# Mutating a nanobody against indole-3-glycerol phosphate synthase

The target is a bacterial indole-3-glycerol phosphate synthase: MGFLEEVRSYKESQIDTSPEYLRKLEELIEERKEFYDFEKALTSCGTKIIAEVKKASPSEGNIKEVNPEEQAKLYEKAGAIAISVLTDEKYFKGSLEDLRNVRESVKLPLLRKDFTVHKVQILEAKAYGADIVLLIVRMLSDKELKELLDFSEELGLSPLVEVFTLDEAKRALDAGAKIIGINNRDLETFKVDINKTKELAPKIKDLGAKFVISESGISKREEILELMNYQVDGFLIGTSLMKSENPYRKLKELLGF

The starting binder is a 121-residue nanobody: QVQLVESGGGLVQAGGSLRLSCAASGFTGSIISMHWYRQAPGKEREWVAAIISGLKITHYADSVKGRFTISRDNAKNTVYLQMNSLKPEDTAVYYCNVFDLSTKHGFQRYWGQGTQVTVSA

The two are predicted to dock like this:
């Protein structure tokens, strides 16, 4: 059983559809007054970085103890166009409260970085302040992908649809995805190869993707400049920022300042 | 203009049945959930049942489980409450409530005017 299959089983066991919980989510959604347009942010000038708050990961173990909202404010000041917040407690030491705290602290689009397998998680994302949700094609059937994508858009969220292969990208686009994330990391071996983005991004654009994001393994400005030559619209960057002694300066360097 | 029109209330003897309807019109966005609430004289409004459109889930308060059934006709944008085995304590004004995304990011909750259900001993 692969990592994603294990994660899927865990996430399914954590789904709460109780009437009390669903009414709480509706209340939080009703109270929410600030919303941020990710697609508009992706059309901005310059290098577009989604900066990630990540305290731990399966590949790195514990990375850094941080206050998520202070880290997010630091990323905002440096020039990130969006913030990615891990909400998985088991594998990443994140939480929905981290997402809420970041929402209250910055004025940028927020990605709920988690393993979405059920519509209730999309309600949670909206309720706790996300503007972007993650859908991983490899975890989902075509039916599930379509349903989760449609529900996300119904709630005014932008789906970031993550793929590892061209076939998965075709599945995503057939389901109506507009924003495709190419994950450069093999989730079984944890090896990273940014050449995967070079191979896939032009082809995914030719198939009609509106935006292409490169994910994982980016740590140098030179890599960003190179990938921009392959029709990449943005970059999701976490580990190199979290491991840096000065994340503010590191992010400025990656943005080309 | 958003409108919720309840109907189907009335007087019924204990053990009887009624079917309430709530016709929703004027919604320009997506209806996320539809609920029934009730309020007995001198008591606070209490939740009775819900249908969550995107989740294909129905829920019921413990006091009505097994006796009441909520359903929806998507073509008519109407929600129903089939109430069986009615008891005097079910006597109340029943309100339809809709949670709606009627603008790009505007979530709103709307209430109907209510329909009286009276269950005689």
């Amino acid at each position: 059983m692969g990592f994603l299959e294990e994660v899927r089983s865990y996430k399914e066991s954590q789904i709460d559809t109780s009437p009390e919980y669903l009414r709480k989510l509706e209340e939080l959604i009703e109270e929410r007054k600030e919303f941020y347009d990710f697609e508009k942010a992706l059309t901005s000038c310059g290098t577009k970085i989604i900066a990630e708050v990540k305290k731990a990961s399966p590949s790195e173990g514990n990375i850094k103890e941080v206050n998520p909202e202070e880290q997010a404010k630091l990323y905002e000041k440096a020039g990130a166009i969006a913030i990615s917040v891990l909400t998985d407690e088991k594998y990443f030491k994140g939480s929905l409260e981290d997402l809420r705290n970041v929402r209250e602290s910055v004025k940028l689009p927020l990605l709920r970085k988690d393993f979405t397998v059920h519509k209730v998680q999309i309600l949670e994302a909206k309720a706790y302040g996300a503007d972007i949700v993650l859908l991983i094609v490899r975890m989902l059937s075509d039916k599930e992908l379509k349903e989760l994508l449609d529900f996300s858009e119904e709630l005014g969220l932008s789906p970031l649809v993550e793929v590892f292969t061209l076939d998965e990208a075709k599945r995503a686009l057939d389901a109506g995805a507009k924003i495709i994330g190419i994950n450069n990391r093999d989730l079984e071996t944890f090896k990273v190869d940014i050449n995967k983005t070079k191979e896939l991004a032009p082809k995914i654009k030719d198939l009609g993707a509106k935006f292409v994001i490169s994910e994982s393994g980016i740590s140098k400005r030179e890599e960003i400049l190179e990938l921009m030559n392959y029709q990449v619209d943005g970059f999701l960057i976490g580990t190199s920022l979290m491991k840096s002694e000065n994340p503010y300066r590191k992010l400025k360097e990656l943005l080309g300042f | 203009q958003v409108q919720l029109v309840e109907s189907g209330g009335g007087l019924v003897q204990a053990g009887g049945s009624l079917r309430l309807s709530c016709a929703a019109s004027g919604f320009t966005g997506s209806i996320i959930s539809m609920h029934w609430y009730r309020q007995a004289p001198g008591k606070e409004r209490e939740w009775v049942a819900a249908i969550i459109s995107g989740l294909k889930i129905t829920h019921y308060a413990d006091s009505v489980k097994g006796r009441f059934t909520i359903s929806r006709d998507n073509a008519k944008n109407t929600v129903y409450l089939q109430m069986n085995s009615l008891k005097p304590e079910d006597t109340a004004v029943y309100y339809c409530n809709v949670f709606d995304l009627s603008t790009k990011h505007g979530f709103q909750r709307y209430w109907g005017q209510g329909t009286q259900v009276t269950v005689s001993a």

The site spans a target helix carrying L22, E26, I29 and E30, helical stretches around K119, K126 and L155, and loops containing T17, F35 and D37. Residues are numbered sequentially along each chain, without an antibody numbering scheme.

All structures and binding outcomes here come from computation, not measurement. Each mutant is built from and compared with the reference, the best design so far.

## S33R and L101I

Problem: Would S33R with L101I change how the binder holds the target?

Solution: Yes, it is predicted to bind far more weakly. In the reference, CDR1's S33 hydrogen-bonds to the target's E26, and CDR3's L101 rests against its L155. The mutant cannot be placed reliably. Arginine may be too long for serine's spot despite its complementary charge, but either mutation could be responsible.

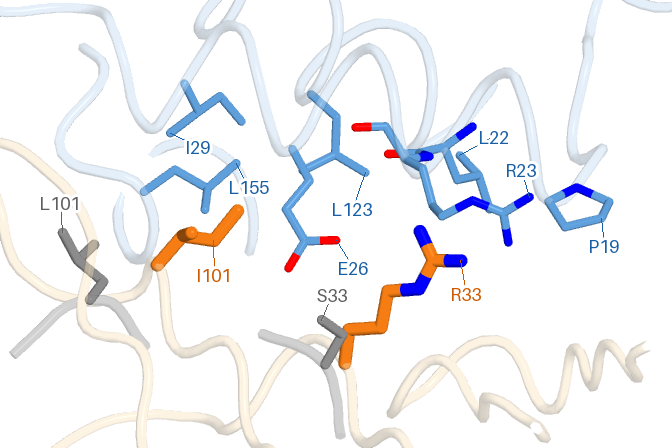
S33R and L101I near the target's E26 and L155, with old side chains gray, new ones orange and target residues blue. Each close-up shows one of several predicted models, with close polar atoms joined by dashes; only those that persist from model to model count as bonds in the text.

## S30W, I57T, F99V and F107L

Problem: Is the mutant with S30W, I57T, F99V and F107L stronger, weaker or unchanged?

Solution: Much weaker, by prediction. Originally, S30 hydrogen-bonds to the target's E154, I57 touches its T17, and both phenylalanines lean on its I29. No dependable pose emerges. Shrinking both rings may strip away nonpolar contact, though no mutation is isolated.

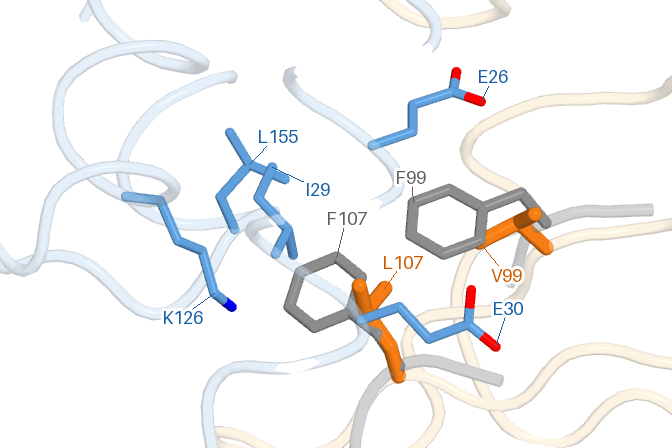
F99V and F107L beside the target's E26, I29, E30, K126 and L155.

## L55D and L101I

Problem: Do L55D and L101I compromise recognition of the target?

Solution: Yes, predicted recognition suffers badly. CDR2's L55 normally lies against the target's L22 and K119, and the mutant's position is uncertain. Burying aspartate beside leucine is plausibly costly, but L101I appears in the first mutant too and remains a suspect.

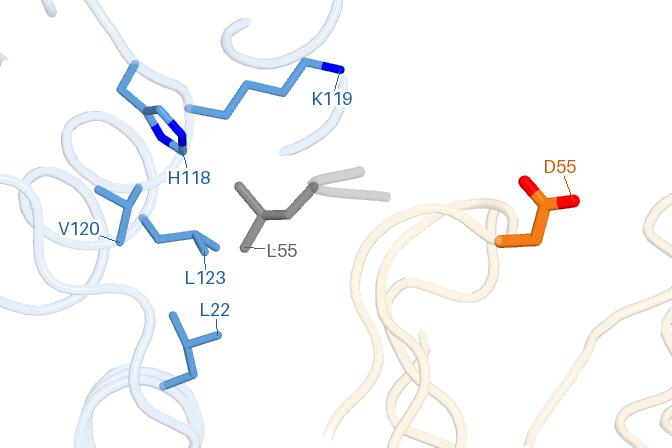
L55D, laid onto the earlier design's pose, among the target's L22, H118, K119, V120 and L123.

## H105R

Problem: Is this binder improved by H105R?

Solution: It appears so, with a large predicted gain. In CDR3, H105 touches the target's F35 and G156 and hydrogen-bonds to its K126. Arginine keeps F35, bonds to K126 through the backbone and forms a salt bridge with D37.

A long, positive side chain may suit this acidic neighbor, though the binder also shifts elsewhere: L55 gains the target's H118 while L101 loses its L155. This mutant becomes the reference.

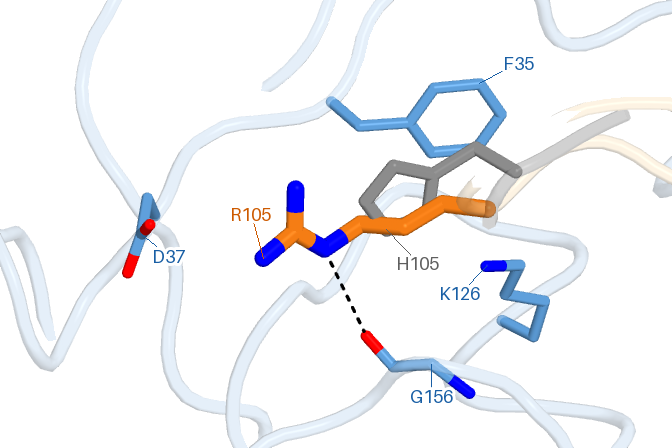
H105R with the target's F35, D37, K126 and G156.

## I32V, I52L, R105S and R109H

Problem: Would I32V, I52L, R105S and R109H together alter binding?

Solution: Yes, modelled binding is far weaker. In the reference, I32 and I52 meet the target's L155 and L22, while R105 and R109 pair with its D37 and E26. The mutant reshapes the nonpolar side chains and removes both arginines. With no trustworthy pose, the damage cannot be apportioned.

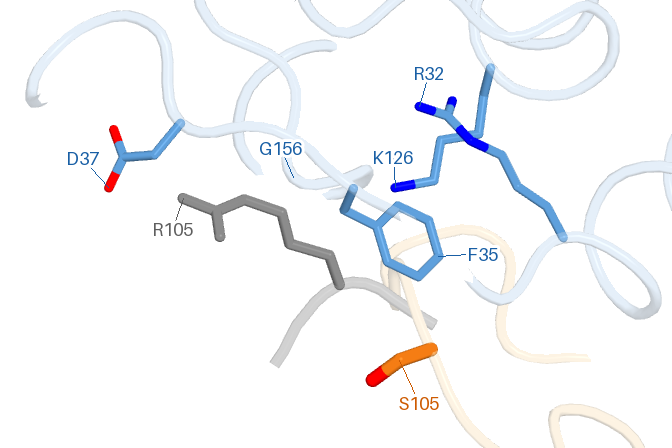
R105S, laid onto the earlier design's pose, near the target's F35, D37 and K126.

## I52L and G106Y

Problem: Do I52L and G106Y give a stronger binder, a weaker one or no change?

Solution: A weaker binder, as computed. L52 still meets the target's L22, and Y106 covers its K33 and F35 where glycine only grazes F35. However, L55 leaves the target's H118, and R105 loses its backbone bond to K126. Either leucine's different branching or tyrosine's bulk could be nudging the loops.

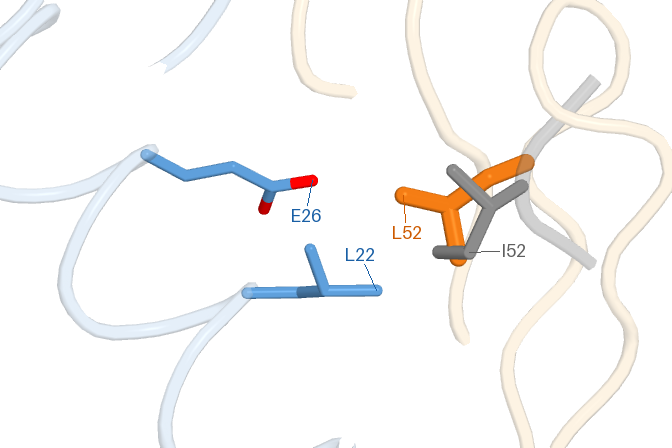
I52L next to the target's L22 and E26.

## R105S and G106A

Problem: Do R105S and G106A impair recognition?

Solution: No, predicted recognition is essentially unaffected. S105 retains the target's F35 and the backbone bond to K126, while A106 settles against F35. The binder's K104 takes over the salt bridge to D37, which may offset losing arginine. The reference keeps R105 and G106.

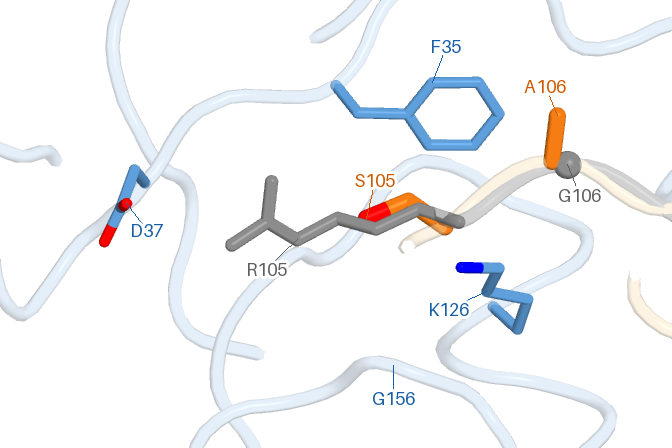
R105S and G106A near the target's F35, D37 and K126.

## F107A and R109H

Problem: Do F107A and R109H improve the binder?

Solution: It appears so; predicted binding strengthens. Alanine gives up F107's packing against the target's I29, K126 and L155, only brushing I29 and E30. H109 loses arginine's salt bridge to E26 but lies against E26 and E30, keeping the backbone bond to E30. The binder's L55 also reaches the target's L123.

Smaller side chains may let CDR3 settle better, although the contacts do not clearly explain the gain. Both mutations join the reference.

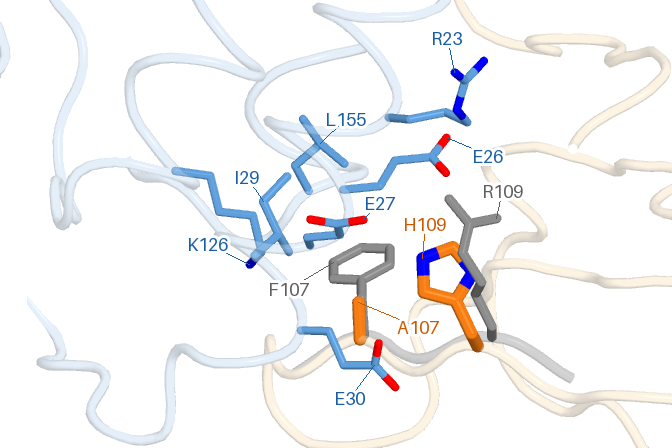
F107A and R109H by the target's E26, I29, E30, K126 and L155.

## F99Y

Problem: Would F99Y make any difference to binding?

Solution: Yes, the mutant is expected to bind far more weakly. CDR3's F99 rests on the target's E26 and I29, whereas tyrosine trades I29 for E30. L101 gains new partners, but R105 loses the target's F35, D37 and K126. The added hydroxyl probably fits poorly here and displaces the loop.

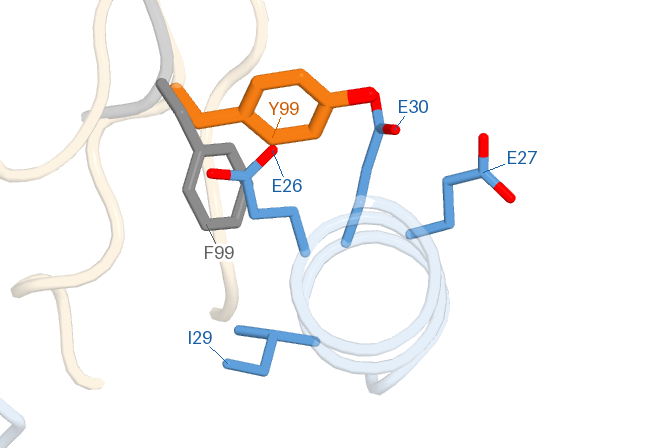
F99Y against the target's E26, I29 and E30.

## L101Q

Problem: Is L101Q a gain, a loss or neutral?

Solution: Neutral, by prediction. Glutamine preserves leucine's contact with the target's L155 and adds hydrogen bonds to K126 and the L155 backbone. These may merely repay the cost of taking an amide out of water. L101 stays.

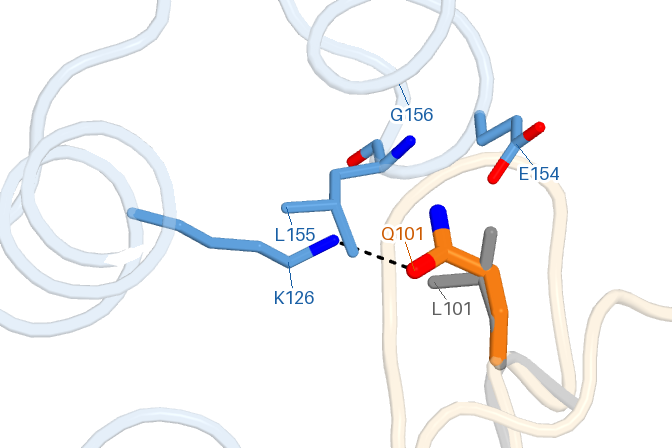
L101Q with the target's K126, E154, L155 and G156.

## I57L

Problem: Does I57L compromise recognition?

Solution: No, modelled recognition is about the same. Either isomer at this CDR2 position touches the target's T17, suggesting that branching matters little here. The binder's H109 gains hydrogen bonds to E26 and E30 without evident benefit. The reference is unchanged.

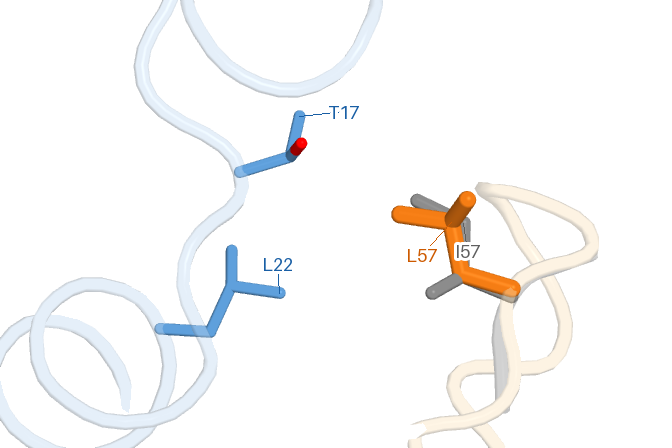
I57L near the target's T17 and L22.

## G54V, I57L, G106F and Q108K

Problem: Is the binder improved by G54V, I57L, G106F and Q108K?

Solution: It appears so; computed binding is stronger. V54 keeps glycine's backbone bond to the target's K119 and reaches its F151. F106, unlike glycine, covers the target's K33 and F35. L57 still meets T17, and K108, like glutamine, only skims E30.

The binder's K104 gains a backbone bond to K126, while I32, L55 and R105 lose the target's L155, L123 and D37, respectively. Since I57L alone is neutral, the new nonpolar contacts are a plausible but unproven cause. All four mutations carry forward.

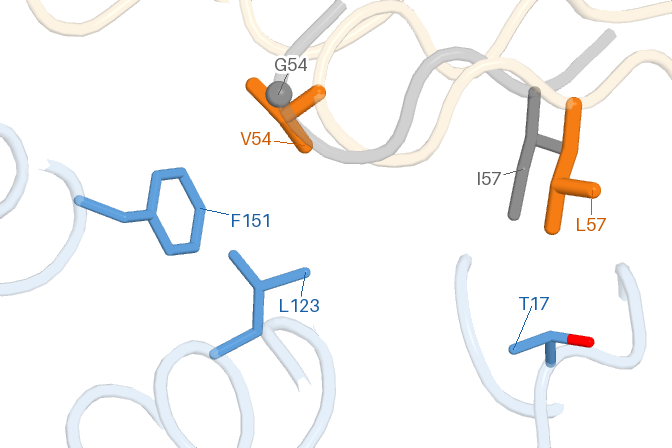
G54V and I57L with the target's T17, L123 and F151.

## L101Q and K104P

Problem: Would L101Q with K104P shift binding?

Solution: No, predicted binding hardly differs. Q101 keeps the target's L155 and hydrogen-bonds to K126 and the E154 backbone. P104 retains lysine's backbone bond to K126 and touches G156. Meanwhile the binder's R105 loses its K126 bond and F106 leaves F35, so gains and losses may cancel. Neither mutation is kept.

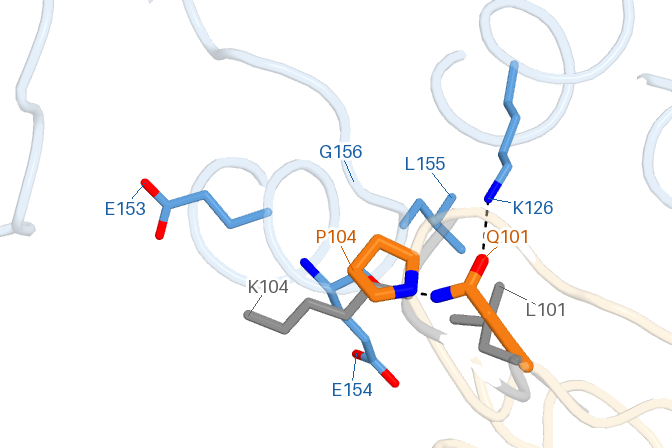
L101Q and K104P near the target's K126, E154, L155 and G156.

## S30K and R105H

Problem: Do S30K and R105H strengthen binding, weaken it or leave it alone?

Solution: They leave it about the same in the model. K30 replaces serine's hydrogen bond to the target's E154 with a salt bridge. H105 keeps F35 and the backbone bond to K126 and adds G156, while the binder's K104 loses its own K126 bond.

R105 no longer reaches D37 in this reference, which may explain why histidine now serves, unless S30K masks a cost. The reference stands.

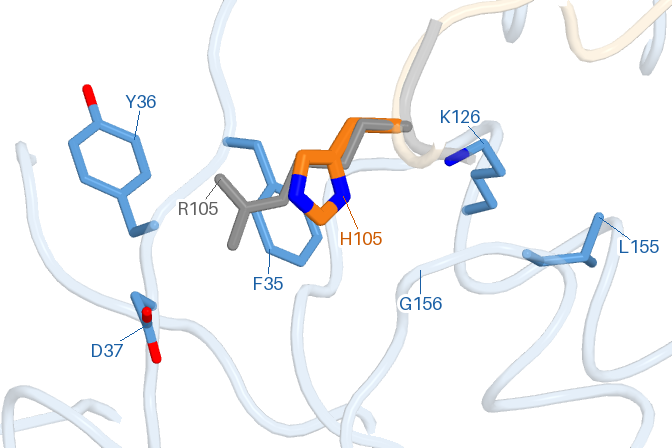
R105H beside the target's F35, D37, K126 and G156.

## What this target wants

The best design carries G54V, I57L, H105R, G106F, F107A, Q108K and R109H: QVQLVESGGGLVQAGGSLRLSCAASGFTGSIISMHWYRQAPGKEREWVAAIISVLKLTHYADSVKGRFTISRDNAKNTVYLQMNSLKPEDTAVYYCNVFDLSTKRFAKHYWGQGTQVTVSA

It is predicted to bind far better than the starting nanobody, with a confidently modelled interface.

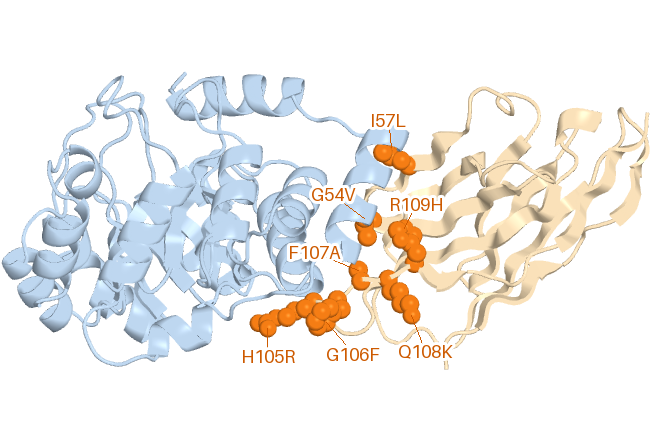
The final complex, with the target pale blue, the binder pale orange and side chains that differ from the start as orange spheres.

The predictions favor polar partners for the target's acids: binder S33, H35 and H109 at E26, H109 also at E30, and S30 at E154. They favor nonpolar side chains alongside these: F99 on the target's I29, I52 and L55 on L22, V54 on F151, and F106 on K33 and F35. The binder's W47 and H59 cover the target's P19, while backbone bonds secure its K119 and K126.

Binder position 57 accepts isoleucine or leucine, 101 accepts leucine or glutamine, and 107 can be small. Arginine at 105 gives the clearest single predicted gain, yet serine and histidine are tolerated alongside other mutations, and the salt bridge to the target's D37 appears dispensable.

The clearest mutation to avoid is F99Y. S33R, L55D, L101I, I52L and F99V also deserve caution, though they appear only in unfavorable combinations and none can be blamed alone.